The target is a helix-turn-helix transcriptional regulator from Chloroflexota: MSVQIIKEGGVPAYAVMPYDEYLHLLGKIEDAEDIQEANEIRARIERGEEEMIPASLMRALVNGERPLRLWREYRGLTLQTLADRVGISKSYLSQIETGDRDGSIDVMKRLAAALDVSLDDII

The starting binder is an antibody Fv: VH: DVQLQESGPSLVKPSQTLSLTCSVTGDSIAEYDWSWIRKFPGNRLEYMGYVRSDGSTVYNPSLKSRISITRDTSKNQYYLDLNSVTTEDTATYYCANSSGRYWGQGTLVTVSA VL: DIVLTQSPATLSVTPGNSVSLSCRASQSVGKVLHWYQQKSHESPRLLIKYASRRASGIPSRFRGRGRGTRFRLSINSVETEDFGMYFCQQLLDFPYTFGGGTKLEIK

Co-folded model of the target and the binder:
């Protein structure tokens, strides 16, 4: 990393670098943030801030499987029951689960509440 | 595929009511949530409000009692009424589905004496 | 209201180079932040949902990242079709406010 320092009154005030090196640094920060996010999830489980869940569900969620469907099935709810609780059609809920349609944020918030999870868990 | 189209006057006088229509094809407005969003000169966007599938509405407090969003499910249209407009309401008005995936083309409404 | 501050206001770039756009929230919005592109005389186009998920049909050169108060949109190898305005929007607390935008323009 090549950095030029600009001083004010004899004190370092600014650092200047090539823009491509700045973007590379941001990429390193992003990688570190990914690791921190995974560690924070583990820490929340250890502190009891997250619900204890089966390893199979955790693996499915990490693998990018459909989180809304996984949580609904884990709660033992049918499409119809969950749709009734949040005041949407079964068809709309099915479309949200499959990804055929984006739910409005208001609907997604009601779904999270009905499943007793955070919004982040199903988005 | 879903399409939205705004229609209404392009010029409105101060103190009058700005009334716009959003015509929706490819979806039934009765099952989903639908929004009005406006863009002021200078590229500032404001989320005005939305109507839910059950017909209830949520409005930006900055618009207080001036805003009304209604719908006619038989025509597959929803509407914006903005009362007591001033020149500060000059903006491009968009209808959009509430997830932000589908937007109308936008209609410029100028409020001028 | 949650204030979103985008920086820089304008970013000039030669096609083929990469850029990163910043959006900072006045309070935590978790991951509930969307990114939009708006070209001249067009409607906003949803690029990124929930901080990091590309909307359907969005090229892989667009990447979103962030959580809490700090978010970035990256565009690897900018193409001429990418020039225009970029807005972030938070959807955690109504009203669902937008950032002031970043203009991406040809250098």
């Amino acid at each position: 990393m090549s950095v030029q320092i600009i001083k004010e009154g004899g004190v370092p005030a600014y650092a200047v670098m090539p823009y491509d090196e700045y973007l590379h640094l941001l990429g390193k920060i992003e990688d570190a943030e990914d690791i921190q996010e995974a560690n924070e999830i583990r820490a929340r489980i250890e502190r009891g801030e997250e619900e204890m869940i089966p390893a199979s569900l955790m693996r499915a969620l990490v693998n990018g499987e459909r989180p809304l469907r996984l949580w609904r099935e884990y709660r033992g709810l049918t499409l119809q029951t969950l749709a009734d609780r949040v005041g949407i059609s079964k068809s709309y809920l099915s479309q949200i689960e499959t990804g055929d349609r984006d739910g409005s944020i208001d609907v997604m918030k009601r779904l999270a509440a009905a499943l007793d999870v955070s919004l982040d868990d199903i988005i | 595929d879903v399409q939205l189209q705004e229609s209404g006057p392009s010029l409105v006088k101060p103190s009058q009511t700005l009334s716009l229509t959003c015509s929706v094809t490819g979806d039934s407005i009765a099952e989903y949530d639908w929004s009005w969003i406006r863009k002021f000169p200078g590229n500032r966007l404001e989320y005005m409000g939305y109507v839910r599938s059950d017909g209830s509405t949520v409005y930006n407090p900055s618009l207080k009692s001036r805003i009304s969003i209604t719908r006619d499910t038989s025509k597959n249209q929803y509407y914006l009424d903005l009362n007591s407009v001033t020149t500060e309401d000059t903006a491009t008005y968009y209808c959009a589905n509430s997830s932000g995936r589908y937007w109308g083309q936008g209609t410029l409404v100028t409020v001028s004496a | 209201d949650i204030v979103l501050t985008q920086s820089p206001a304008t970013l000039s770039v030669t096609p083929g180079n990469s850029v990163s756009l910043s959006c900072r929230a006045s309070q935590s919005v978790g991951k509930v932040l969307h990114w939009y592109q708006q070209k001249s005389h067009e409607s906003p186009r949803l690029l990124i949902k929930y901080a990091s998920r590309r909307a359907s049909g969005i090229p892989s050169r667009f990447r979103g990242r962030g959580r809490g108060t700090r978010f970035r949109l990256s565009i690897n190898s900018v193409e001429t079709e990418d020039f225009g305005m970029y807005f972030c929007q938070q959807l955690l607390d109504f009203p669902y406010t937008f950032g002031g935008g970043t203009k991406l323009e040809i250098k």

Numbering is sequential along each chain, and binder residues are labelled VH or VL. The VH loops face the target from Ser89 to Asp106, a stretch presenting Tyr92 and several polar and charged side chains. The VL loops cover the target's hydrophobic Ile105 and Ile123, while VL framework arginines meet acidic target residues between Glu30 and Glu37. All structures and binding outcomes are computed, with none tested experimentally. Each mutant is built on the baseline, the best design so far.

## Mutant 1: VH Glu31 to Ala

VH Glu31, in CDR-H1, hydrogen bonds to target Ser89. Think of the swap to Ala as a predicted downgrade to binding. No reliable pose emerges, but a methyl group cannot form that bond, which may explain the loss. Glu stays.

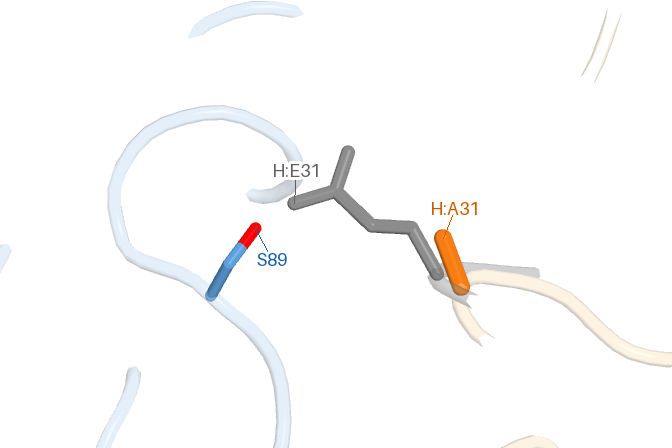
VH Glu31 to Ala beside target Ser89, with the old side chain gray, the new one orange and target residues blue. These views use one predicted model apiece and draw its polar contacts as dashes; the text counts only contacts that most of the models share.

## Mutant 2: VL Tyr50 to Gly

VL Tyr50, in CDR-L2, rests against target Ile105 and Ile123. According to the prediction, the Gly mutant binds far worse than the baseline. Its placement is uncertain, though removing the ring probably leaves both isoleucines poorly covered. Tyr stays.

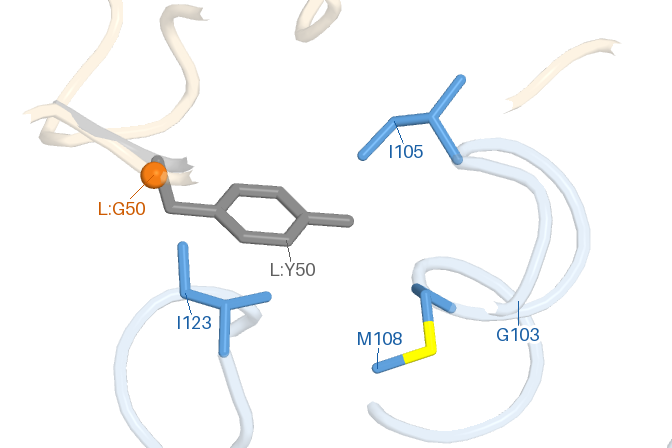
VL Tyr50 to Gly, laid onto the baseline pose, with target Gly103, Ile105, Met108 and Ile123.

## Mutant 3: VH Asp27 to Tyr

VH Asp27, in CDR-H1, forms a salt bridge with target Arg101. In predicted binding, the Tyr mutant underperforms the baseline by a wide margin and is dropped. Its contacts cannot be read with confidence, but a bulky neutral ring is presumably a poor substitute for the charge opposite that arginine.

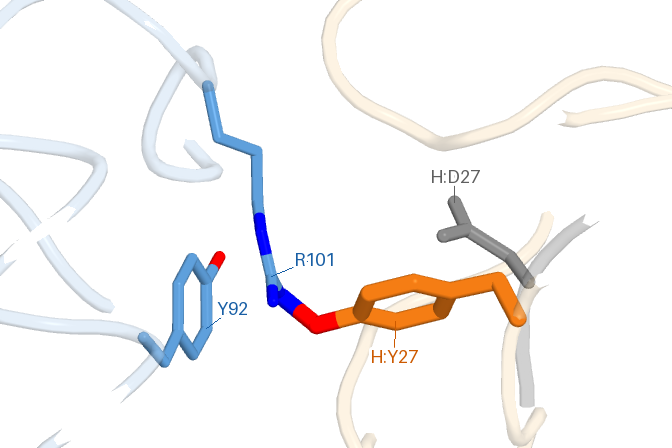
VH Asp27 to Tyr, with target Tyr92 and Arg101.

## Mutant 4: VH Asn97 to Gln

VH Asn97, in CDR-H3, has no lasting contact with the target. With Gln, the modelled complex seems more loosely bound, so Asn stays. There is no dependable pose, and the contacts do not explain the loss.

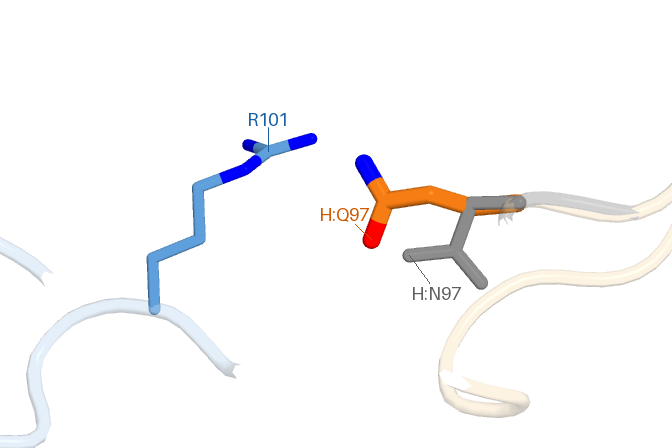
VH Asn97 to Gln, laid onto the baseline pose, with target Arg101.

## Mutant 5: VL Tyr50 to Ser

This swap puts a small polar side chain in place of the ring covering target Ile105 and Ile123. Think of it as a large downgrade to predicted binding. The binding geometry is unresolved, but Ser keeps a hydroxyl and still suffers as Gly does, suggesting that the broad aromatic surface is what matters. The baseline is unchanged.

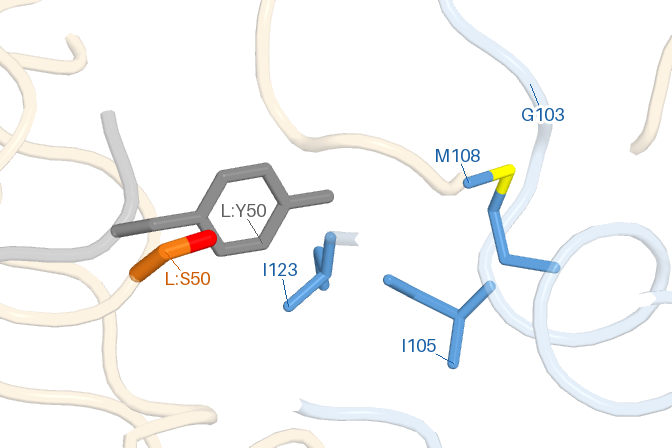
VL Tyr50 to Ser, with target Gly103, Ile105, Met108 and Ile123.

## Mutant 6: VH Arg52 to Pro

VH Arg52, in CDR-H2, lies against target Asp106 and forms a salt bridge with it, close to the like charge of target Arg110. The prediction has the Pro mutant binding far worse than the baseline, with no trustworthy pose. Losing the bridge, and perhaps distorting the loop, likely outweighs any relief from repulsion. Arg stays.

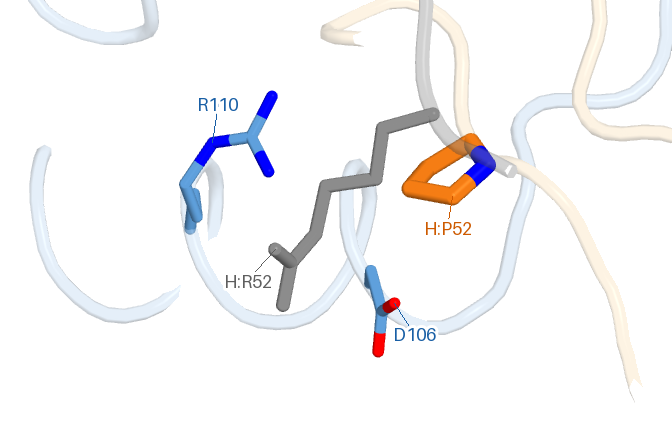
VH Arg52 to Pro, with target Asp106 and Arg110.

## Mutant 7: VL Arg53 to Lys

VL Arg53, in CDR-L2, leans on target Ile123 and hydrogen bonds to its backbone. In predicted binding, the Lys mutant outperforms the baseline and replaces it. Lys keeps the hydrogen bond but gives up the packing. A slimmer cation may fit more easily at the end of the target chain, though the contacts alone do not explain the gain.

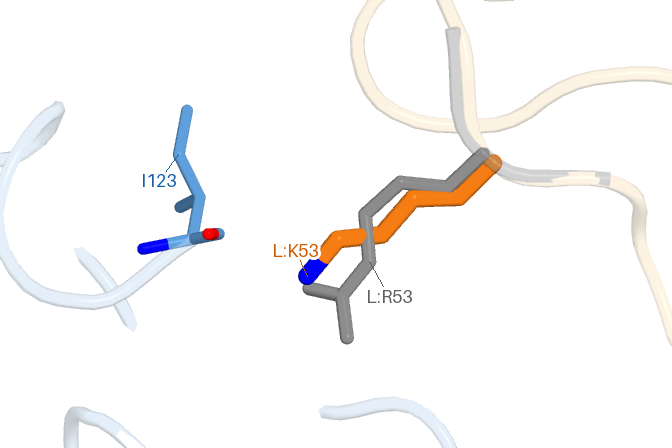
VL Arg53 to Lys, with target Ile123.

## Mutant 8: VH Ser99 to His

VH Ser99, in CDR-H3, sits against target Asp102. With His, the modelled complex seems far more loosely bound. No clear pose is available, but an imidazole ring may be too large for the space. Ser stays.

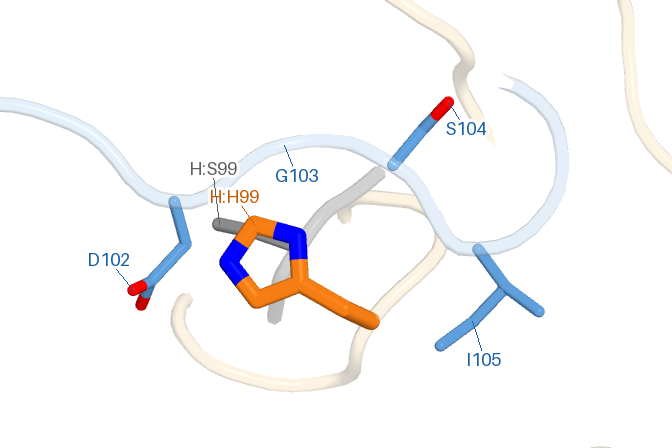
VH Ser99 to His, with target Asp102, Gly103, Ser104 and Ile105.

## Mutant 9: VH Arg101 to Tyr

VH Arg101, in CDR-H3, only grazes target Asp102. Think of the swap to Tyr as a large predicted downgrade to binding. The mutant cannot be placed reliably, and so faint a contact hardly accounts for the drop. The arginine, which stays, may support the loop or attract the aspartate from a distance.

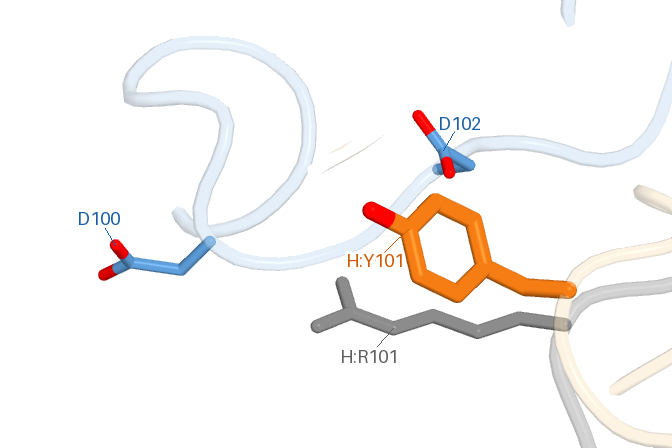
VH Arg101 to Tyr, with target Asp100 and Asp102.

## Mutant 10: VH Asp33 to Glu

VH Asp33, in CDR-H1, touches and hydrogen bonds to target Ser104, near the like charge of target Asp106. According to the prediction, the Glu mutant binds better than the baseline. Glu holds on to Ser104, adds packing and a hydrogen bond with target Tyr92, and no longer sits close to Asp106. The extra methylene probably carries the charge to a more favorable spot. This becomes the baseline.

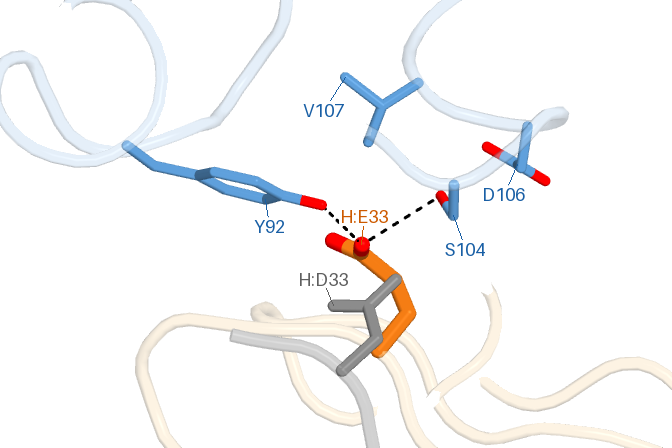
VH Asp33 to Glu, with target Tyr92, Ser104, Asp106 and Val107.

## Mutant 11: VH Asp27 to Thr

Thr replaces the aspartate paired with target Arg101. Its computed binding falls far short of the baseline, so Asp stays. Thr only brushes the arginine. Elsewhere, VH Tyr50 loses its packing with target Asp106 and VL Leu91 its backbone hydrogen bond to target Lys109, while VL Arg72 gains a salt bridge to target Glu30. As with Tyr, the missing charge is the likely cause.

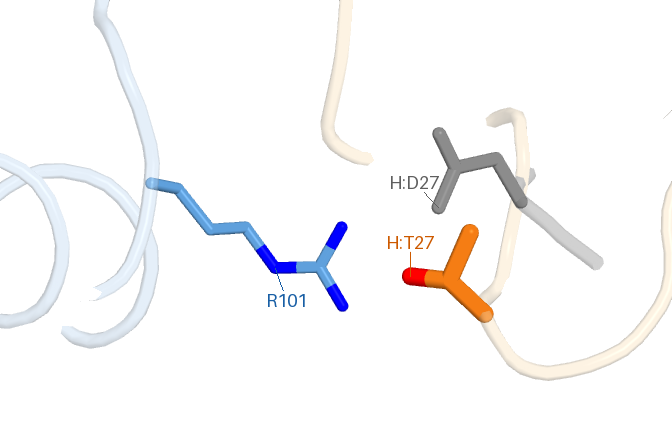
VH Asp27 to Thr, with target Arg101.

## Mutant 12: VH Glu31 to Ser

VH Glu31 now rests on target Ser89 as well as hydrogen bonding to it. With Ser, the modelled complex seems more loosely bound. The new residue merely skims target Tyr92, and VL Lys53 loses its bond to target Ile123. VL Arg65 gains a hydrogen bond to the backbone of target Glu30, and VL Arg72 a salt bridge to target Glu33. Like Ala, Ser appears too short to reach Ser89. Glu stays.

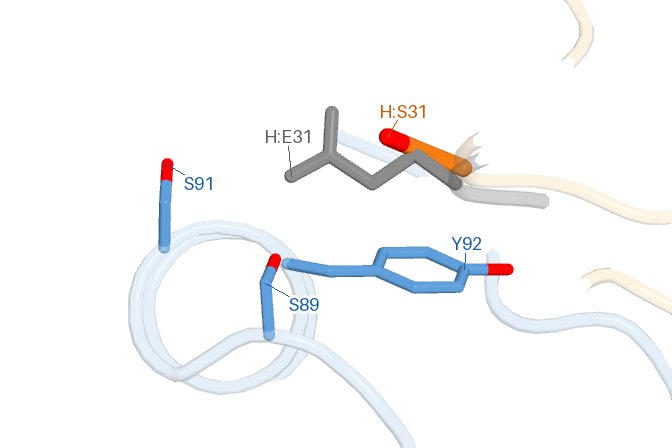
VH Glu31 to Ser, with target Ser89, Ser91 and Tyr92.

## Mutant 13: VL Lys31 to Arg

VL Lys31, in CDR-L1, pairs with target Glu37 in the starting design but now makes only glancing contact with target Asp120. Think of Arg as neutral for predicted binding. It forms a salt bridge with Asp120, hydrogen bonds to that residue's backbone and lies against target Ile123. The cost of desolvating and ordering the side chain may cancel these gains. Lys stays.

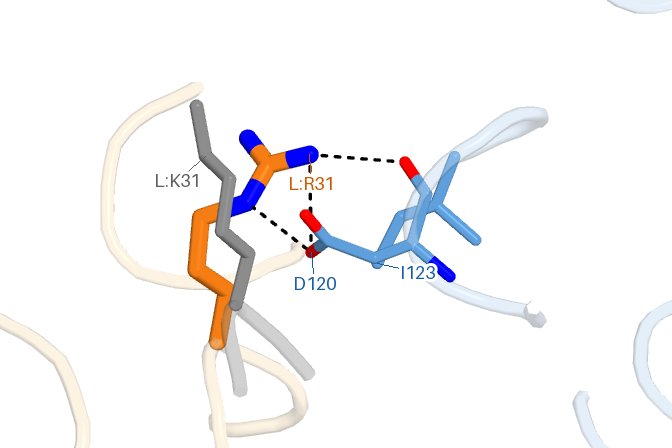
VL Lys31 to Arg, with target Asp120 and Ile123.

## Mutant 14: VH Tyr50 to Phe and VL Tyr96 to Thr

VH Tyr50, in CDR-H2, touches and hydrogen bonds to target Asp106, while VL Tyr96, in CDR-L3, rests on target Ile105. According to the prediction, the double mutant binds better than the baseline, and both swaps are carried forward.

Phe keeps the packing without the hydrogen bond, and Thr makes no persistent target contact. VH Arg52 also loses its packing with Asp106, and VL Leu91 its backbone bond to target Lys109. These losses do not explain the gain. Smaller side chains might ease crowding, but neither swap can be credited alone.

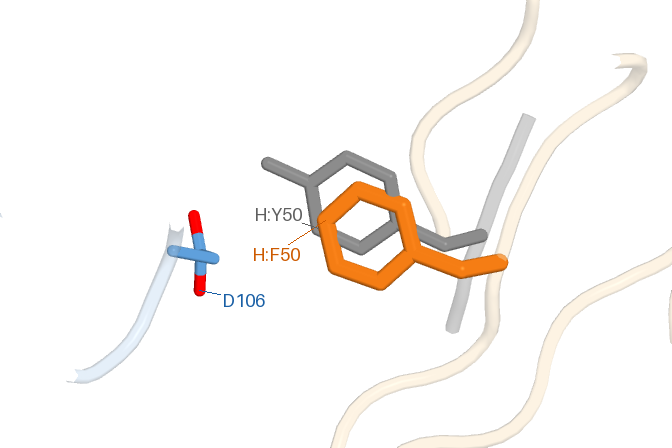
VH Tyr50 to Phe, with target Asp106.

## Mutant 15: VH Asp27 to Asn

Asn has nearly the shape of the aspartate paired with target Arg101, without its charge. In predicted binding, the mutant underperforms the baseline. The salt bridge becomes a hydrogen bond, VL Tyr50 loses contact with target Ile105, and VL Arg65 loses its bridge to target Asp34. The drop is milder than with Tyr or Thr, suggesting that a hydrogen bond partly replaces the charge pair. Asp stays.

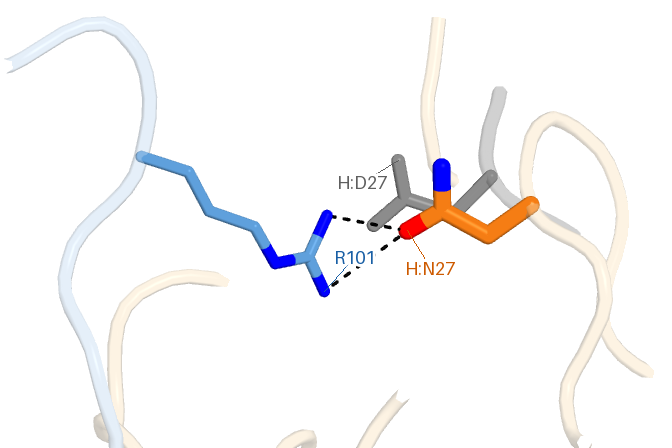
VH Asp27 to Asn, with target Arg101.

## Mutant 16: VL Lys31 to Arg

This swap recurs on the current baseline, where VL Lys31 lies against target Ile123. With Arg, the modelled complex seems about as tightly bound. Arg keeps that contact and again engages both the charge and backbone of target Asp120. Either cation appears to serve here, and Lys stays.

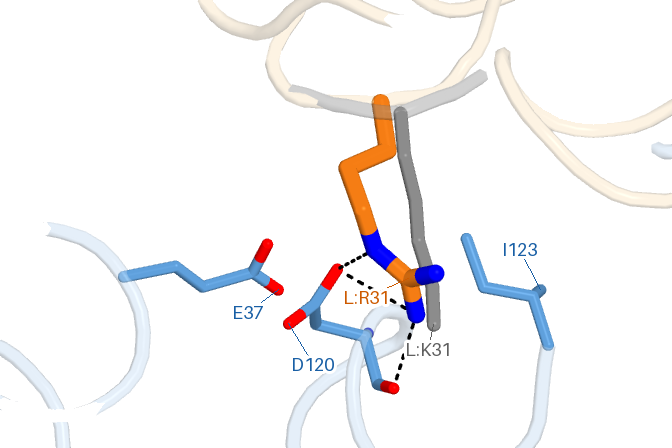
VL Lys31 to Arg, with target Glu37, Asp120 and Ile123.

## Mutant 17: VH Tyr32 to Ala

VH Tyr32, in CDR-H1, presses against target Tyr92 and Arg101 and hydrogen bonds to target Gln95. Think of Ala as a predicted downgrade to binding. It retains only the Tyr92 contact. Packing is also lost between VH Glu31 and target Ser89, and between VL Lys49 and target Asp102. Spanning this surface probably takes the reach of Tyr, which stays.

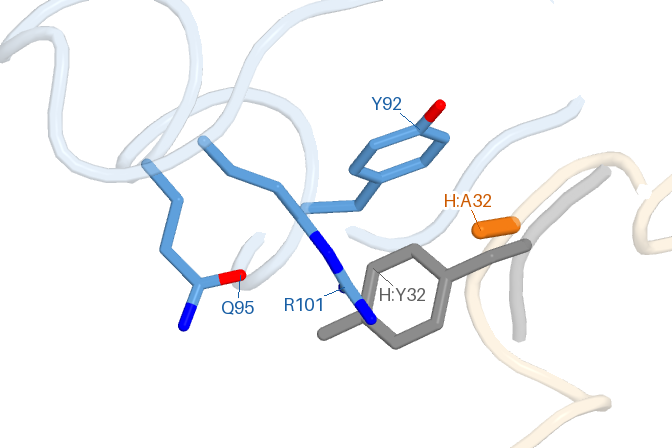
VH Tyr32 to Ala, with target Tyr92, Gln95 and Arg101.

## The resulting design

The best design overall is mutant 14: VH: DVQLQESGPSLVKPSQTLSLTCSVTGDSIAEYEWSWIRKFPGNRLEYMGFVRSDGSTVYNPSLKSRISITRDTSKNQYYLDLNSVTTEDTATYYCANSSGRYWGQGTLVTVSA VL: DIVLTQSPATLSVTPGNSVSLSCRASQSVGKVLHWYQQKSHESPRLLIKYASKRASGIPSRFRGRGRGTRFRLSINSVETEDFGMYFCQQLLDFPTTFGGGTKLEIK

It carries VH Asp33 to Glu, VH Tyr50 to Phe, VL Arg53 to Lys and VL Tyr96 to Thr. It is predicted to bind far better than the starting design, and its interface is modelled with confidence.

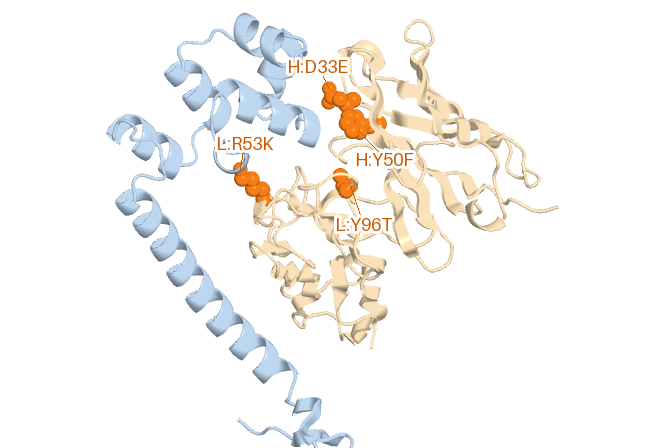
The whole final complex, with the target pale blue, the binder pale orange and side chains that differ from the start as orange spheres.

## What the target wants

In CDR-H1, the predictions favor a negative charge at VH 27 opposite target Arg101, followed by side chains with reach: VH Glu31 for target Ser89, VH Tyr32 for target Tyr92, Gln95 and Arg101, and VH Glu33 for target Tyr92 and Ser104. Facing the target's acids, they favor VH Arg52 at Asp106, with a small VH Ser99 and a positive VH Arg101 near Asp102.

Over target Ile105 and Ile123, they favor an aromatic ring at VL 50, with Lys preferred to Arg at VL 53. Either cation suits VL 31, while VH Phe50 and VL Thr96 are supported only as a pair. VL Arg65 and Arg67 maintain salt bridges to the target's acidic surface, though no swap tests them.

The predictions argue against breaking the charge pairs at VH 27 and VH 52, shrinking VH 31, VH 32 or VL 50, and enlarging VH 97 or VH 99. The gains here come from modest changes, and extra contacts alone do not ensure better predicted binding.